Ranking mutants of a minibinder against RelE

The target is RelE, a translation repressor from Pseudomonadota. The site spans its N-terminal strand and the two helices that follow, a surface that mixes exposed backbone, hydrophobic side chains and charges. All structures and outcomes here are computational predictions, and none has been tested experimentally.

Target sequence: MWRVVFDKKAEKQFNGLDAQVKKRIAKFIDERLIPSSDPRDLGKPLVGKSFGNHIRFRIGDYRLICDIQDQEITILVLRIGHRREIYRG

Starting binder, 67 residues: HLSKVLQRVLNELKKHVKKMSKKLRKKFEKEIKDYEEKMKKLKENSDDNYIVYDRELMRIIIAVYGQ

Structure prediction before any mutation:
């Protein structure tokens, strides 16, 4: 079972979402990520120098960018947002 | 003590719950309060830079925002 941890920025992004989007993301985390054997199978690696070992998950038009910490059995959520906004700066 | 991050998450849930019917509001206010008290004792979410989204919190979020 994976432990899911939100970075401070990701928490603010999550709390700013519409309630139905919050529900969809929470269901994905609870039903897909936490019980997975390898969460990488549920997403795609981000490409680029700044994103090295980060994994992107897709939930409709929304994205989670996470750092998978195998030794801690922890999924660190770094960013949450709409697909058009999450790749900004 | 609760982290400022967890306090913010719980406050948003409380705001949403206040809009519900009396029966659902009473139920969810109790669930949120019970979770909040548990986390104050455990110190697990004491870091102001991140929050652990455990399964109990996830289940509360799903139930509250699914109304």
């Amino acid at each position: 079972m994976w432990r899911v941890v939100f970075d401070k920025k990701a928490e603010k992004q999550f709390n700013g979402l519409d309630a139905q989007v919050k529900k969809r993301i929470a269901k994905f985390i609870d039903e897909r990520l936490i019980p997975s054997s390898d969460p990488r199978d549920l997403g795609k690696p981000l490409v680029g120098k700044s994103f090295g070992n980060h994994i992107r998950f897709r939930i409709g038009d929304y994205r989670l960018i996470c750092d998978i910490q195998d030794q801690e059995i922890t999924i660190l959520v770094l960013r949450i947002g709409h697909r058009r906004e999450i790749y900004r700066g | 003590h609760l982290s400022k991050v967890l306090q913010r998450v719980l406050n948003e849930l409380k705001k949403h719950v206040k809009k519900m019917s009396k029966k659902l509001r009473k139920k969810f206010e109790k669930e949120i309060k019970d979770y909040e008290e548990k986390m104050k004792k455990l110190k697990e979410n004491s870091d102001d830079n991140y929050i652990v989204y455990d399964r109990e919190l996830m289940r509360i979020i799903i139930a509250v925002y699914g109304q």

A short binder strand pairs with the target's strand, while the binder's first and third helices lie against the helical part of the site. Each mutant is compared with the parent sequence, meaning the best design so far, and only improvements are carried forward.

Ile62→Trp enlarges a residue in the binder's third helix that rests on the target's Ala26, Lys27 and Asp30. Under this mutation, interaction with the target is predicted to be disfavoured. No reliable bound arrangement emerges, which suggests that the indole ring is too bulky to fit between the helices.

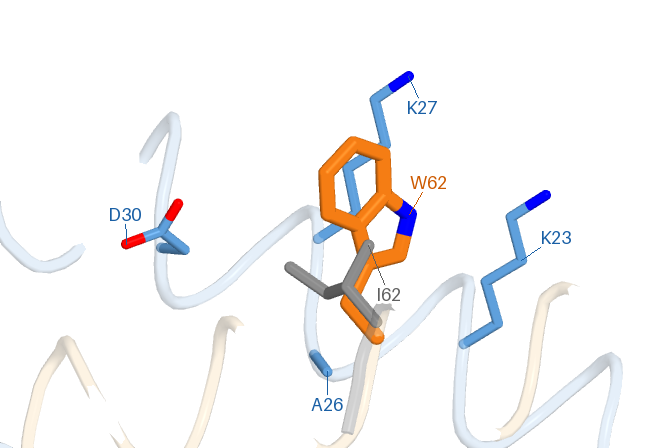
Ile62→Trp beside target Lys23, Ala26, Lys27 and Asp30, with the old side chain gray, the new one orange and target residues blue. In every panel, a dashed line is a polar contact in that particular model; the description keeps to bonds found in a majority of the models.

Glu44→Gln removes the charge from a binder loop residue that forms a salt bridge with the target's Arg3. Predicted affinity turns out essentially unchanged. Glutamine makes no lasting contact with the target, so the bridge probably contributes little.

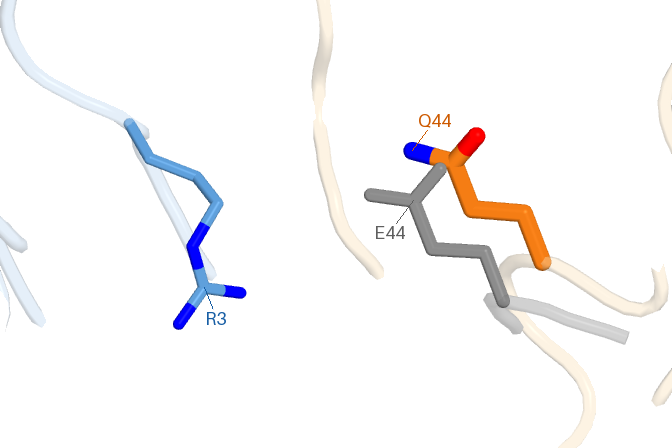
Glu44→Gln beside target Arg3.

Gly66→Tyr adds a ring at the end of the third helix, where glycine only grazes the target's Lys23. Modelled binding comes out weaker than for the parent sequence. The binder can no longer be placed with confidence, perhaps because this spot has little room for a large side chain.

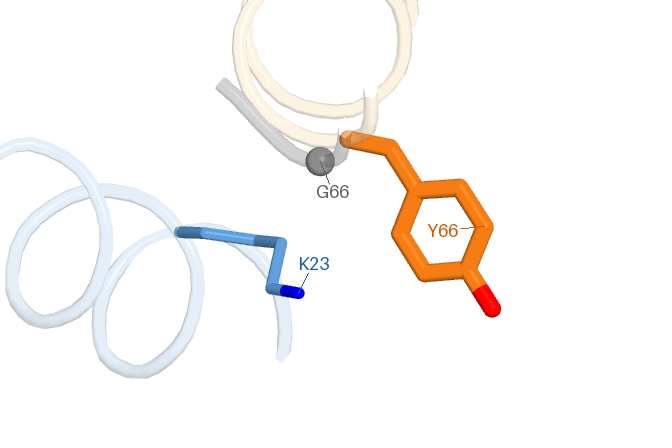
Gly66→Tyr beside target Lys23.

Tyr50→Trp widens an aromatic residue on the binder's strand that lies over the target's Val5 and Asp7. The interaction is predicted to be unaffected. Tryptophan keeps the contact with Val5 but loses Asp7, and its extra surface apparently brings no net gain.

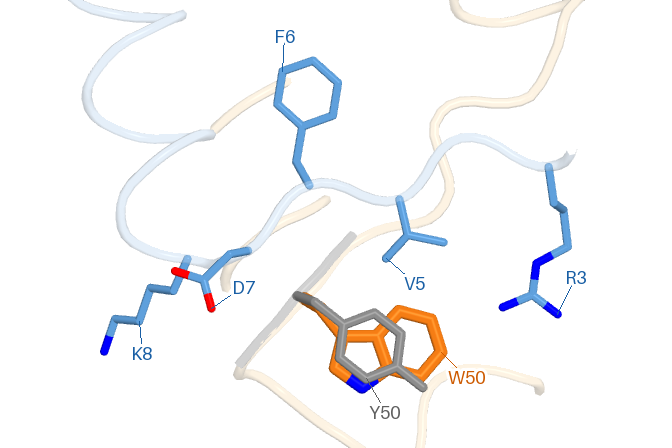
Tyr50→Trp with target Arg3, Val5, Phe6, Asp7 and Lys8.

Tyr50→Phe takes the hydroxyl off that same ring over target Val5 and Asp7. Computed affinity stays about the same. Phenylalanine touches both residues and also the target's Leu76. All three aromatics cover Val5, which may be why they are interchangeable.

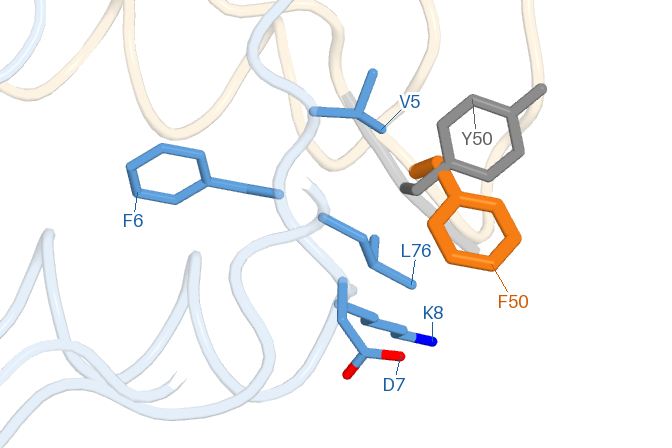
Tyr50→Phe with target Val5, Phe6, Asp7, Lys8 and Leu76.

Glu44→Ser replaces the salt-bridge partner of target Arg3 with a small polar residue. Predicted binding comes out about equal to that of the parent sequence. Serine has no steady partner on the target, again suggesting that the bridge is dispensable.

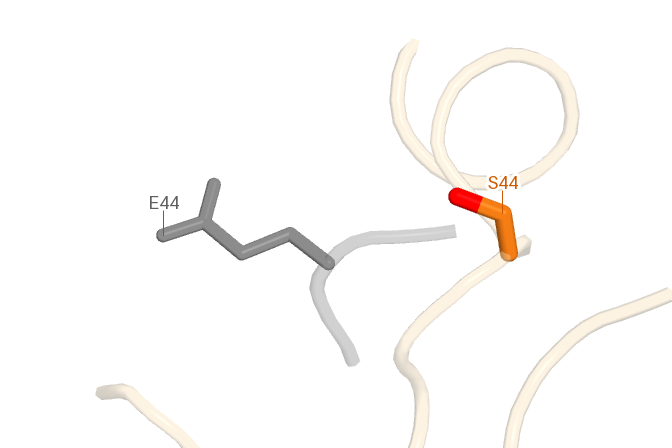
Glu44→Ser, with the old binder laid onto the new pose and no target residue close enough to be drawn.

Asn49→Ser alters the loop just before the binder's strand, where the backbone hydrogen-bonds to that of target Lys8. The interaction is expected to be unaffected. Serine makes the same bond, which plausibly explains the tolerance, since a link between backbones uses no side-chain atoms.

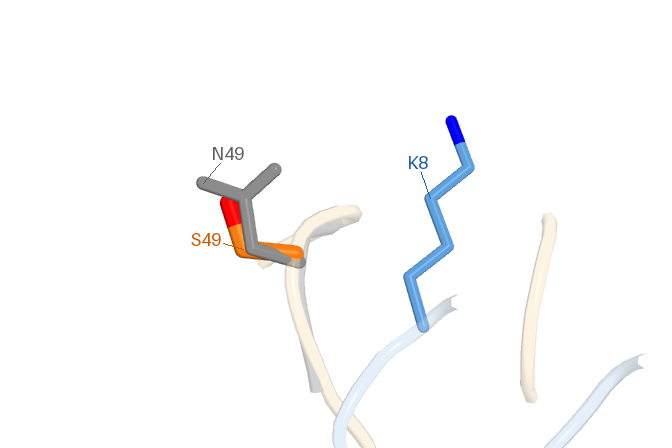
Asn49→Ser beside target Lys8.

Ile61→Trp changes a third-helix residue that sits against the target's Phe14 and Ala26. Predicted affinity turns out lower. The complex has no dependable pose, so the cause is uncertain, but crowding is a reasonable guess, as at binder position 62.

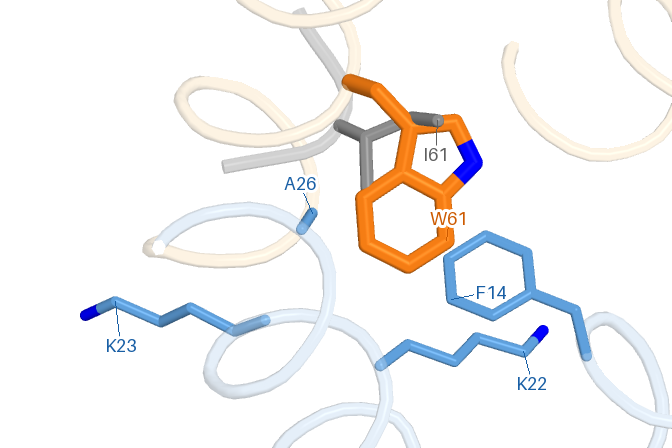
Ile61→Trp with target Phe14, Lys22, Lys23 and Ala26.

Glu44→Asp keeps the charge that pairs with target Arg3 but shortens its reach. Modelled binding is about level with the parent sequence. Aspartate holds no stable contact with the target. Three different replacements have now given up this bridge at no evident cost, perhaps because water competes well for charges on a loop.

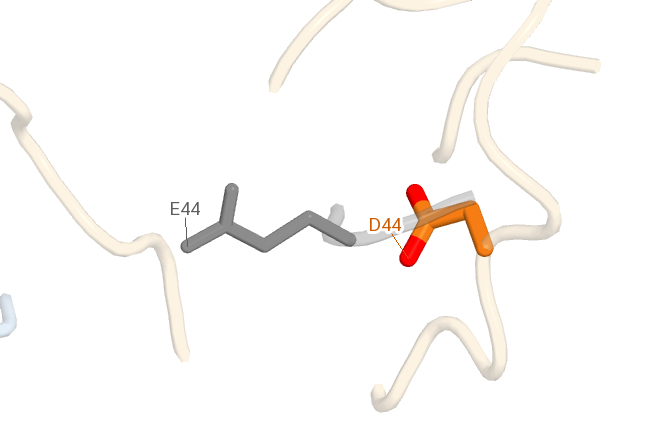
Glu44→Asp, with the old binder superimposed on the new pose and no target residue near enough to show.

Ile51→Val trims one carbon from a binder strand residue that touches the target's Phe6 and Glu11 and pairs with the backbone of Phe6. Interaction with the target is predicted to be strongly favoured, and this mutant becomes the parent sequence. Valine keeps the backbone bond and the Glu11 contact but no longer packs against Phe6, and binder Ile62 loses touch with target Asp30. A smaller side chain might let the surfaces settle more easily, but the contacts do not explain so large a gain.

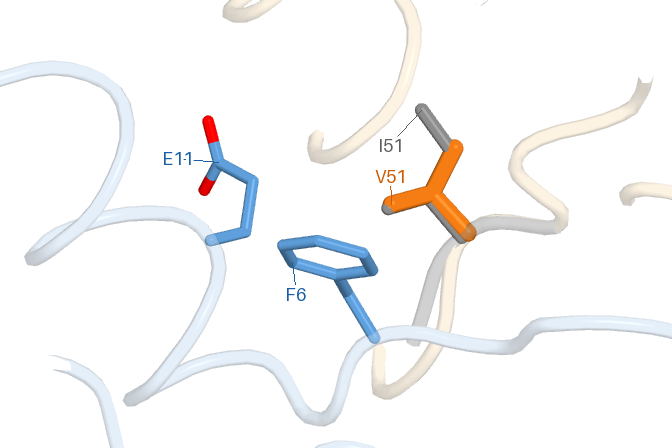
Ile51→Val beside target Phe6 and Glu11.

Tyr53→Phe removes a hydroxyl just past the binder's strand, where the ring meets the target's Phe6 and Phe14 and the backbone bonds to that of target Val4. Computed affinity turns out much higher, and the mutation joins Val51 in the parent sequence. The contacts are the same as before. The likely reason is that a hydroxyl is costly to strip of water in such hydrophobic surroundings.

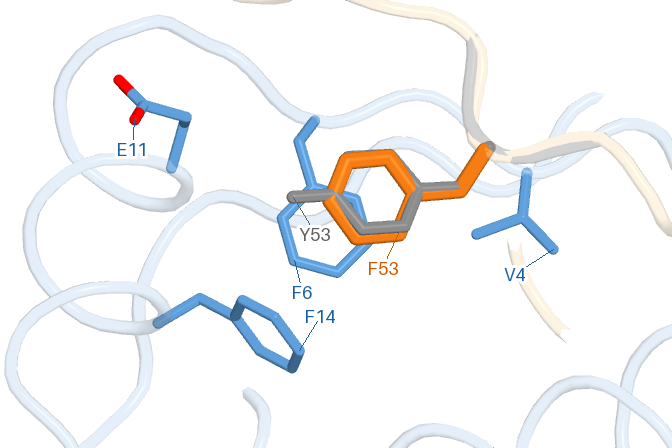
Tyr53→Phe with target Val4, Phe6, Glu11 and Phe14.

Met58→Leu puts a branched side chain in the third helix, where methionine lies against the target's Ala26, Ile29 and Asp30. Predicted binding comes out stronger than for the parent sequence, so Leu58 is carried forward too. Leucine touches the same residues. Being less flexible, it may give up less freedom on binding while filling a similar space.

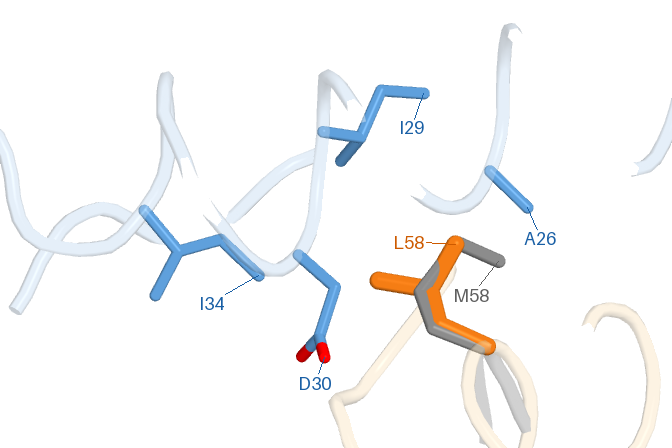
Met58→Leu with target Ala26, Ile29, Asp30 and Ile34.

Val9→Tyr introduces a ring into the binder's first helix, where valine touches the target's Glu11. The interaction is predicted to be disfavoured. Tyrosine reaches target Phe14 and Asn15 as well as Glu11, but binder Arg8 stops packing against Glu11 and binder Ile61 loses Phe14. The ring seems to win its contacts at its neighbours' expense.

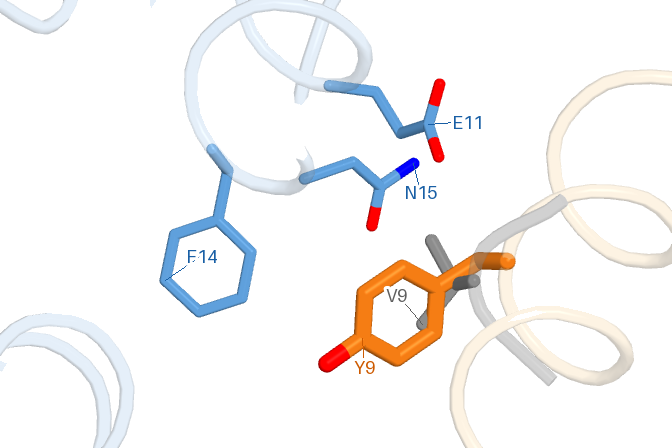
Val9→Tyr with target Glu11, Phe14 and Asn15.

Val9→Leu makes a smaller, aliphatic extension at the same contact with target Glu11. Modelled affinity turns out unchanged. Leucine touches target Phe14 and has a backbone hydrogen bond with Glu11, while binder Val5 picks up target Lys8. It appears to fit without displacing its neighbours, although the added contacts bring no clear benefit.

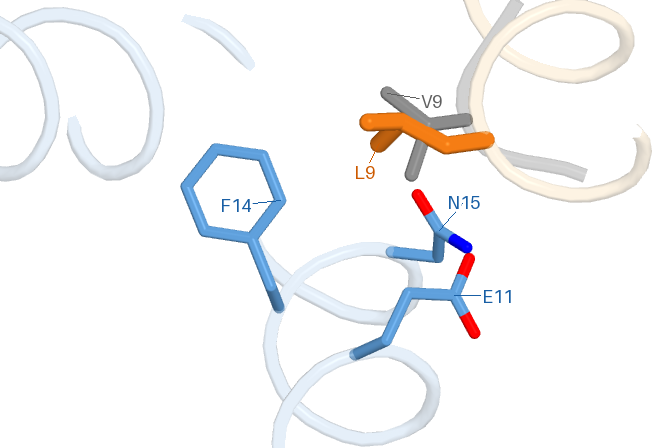
Val9→Leu with target Glu11, Phe14 and Asn15.

Val51→Ile restores the starting residue where valine pairs with the backbone of target Phe6 and touches Glu11. Predicted binding comes out about equal to that of the parent sequence, so valine stays. Isoleucine again packs against Phe6, while binder Tyr65 loses its backbone hydrogen bond with target Gln20. Valine's earlier advantage therefore seems to depend on context. With Phe53 and Leu58 in the binder, the extra carbon may be easier to accommodate.

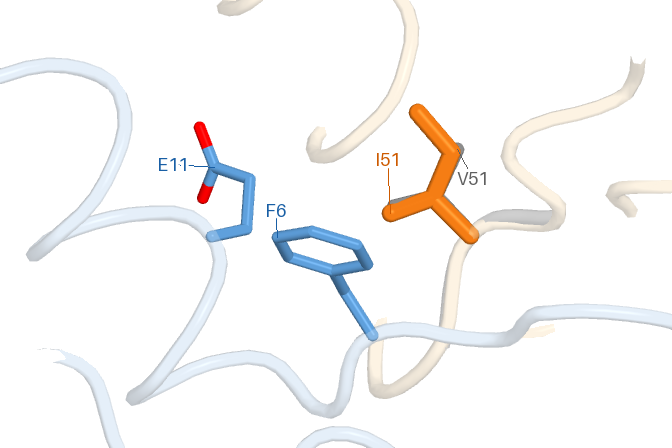
Val51→Ile beside target Phe6 and Glu11.

Phe53→Met puts a flexible hydrophobic chain in place of the ring that meets target Phe6 and Phe14. The interaction is expected to be unaffected, and phenylalanine stays. Methionine keeps the backbone bond to target Val4 and the contact with Phe6 but loses Phe14. Binder Val5 and Val51 gain contacts with target Lys8 and Phe6 respectively, and binder Tyr65 loses its bond with target Gln20. Nonpolar character probably matters more here than an aromatic ring.

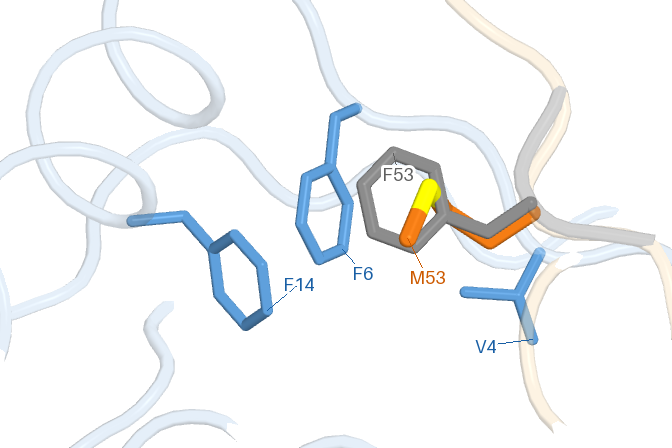
Phe53→Met with target Val4, Phe6 and Phe14.

The best design overall carries Ile51→Val, Tyr53→Phe and Met58→Leu. It is predicted to bind far better than the starting binder, and its interface is modelled with confidence.

Final sequence: HLSKVLQRVLNELKKHVKKMSKKLRKKFEKEIKDYEEKMKKLKENSDDNYVVFDRELLRIIIAVYGQ

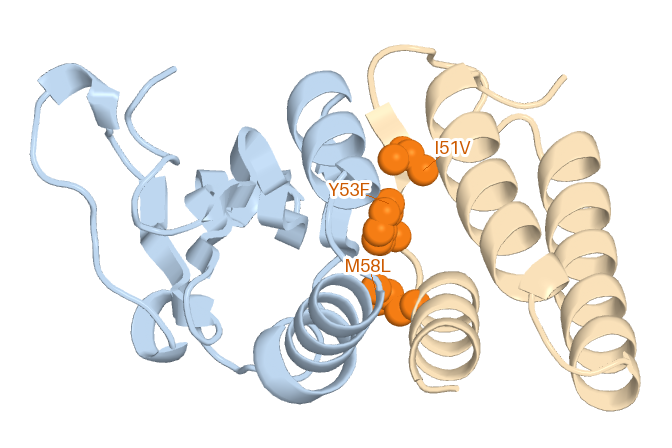
The whole final complex, with the target pale blue, the binder pale orange and the side chains that differ from the start as orange spheres.

Against RelE, the predictions favour a binder whose backbone at positions 49, 51 and 53 pairs with the target's Lys8, Phe6 and Val4. Along this stretch of the binder, position 49 accepts asparagine or serine, and position 50 takes any of the three aromatics tried. Position 51 suits a small branched side chain, with valine matching or beating isoleucine depending on the rest of the sequence. Position 53 does best with a nonpolar residue, phenylalanine or methionine, and tyrosine's hydroxyl is best avoided there.

On the binder's third helix, the predictions favour medium-sized aliphatic residues around the target's Ala26: leucine at 58 and isoleucine at 61 and 62. Position 9 on the first helix likewise suits valine or leucine. Binder Arg8 forms a salt bridge with target Glu11, as binder Arg55 and Arg59 do with target Asp30, though no mutant tests their worth, while the charge at binder position 44 appears optional. The main thing to avoid is added bulk on the helices, where tryptophan at 61 or 62 and tyrosine at 9 or 66 each weaken predicted binding.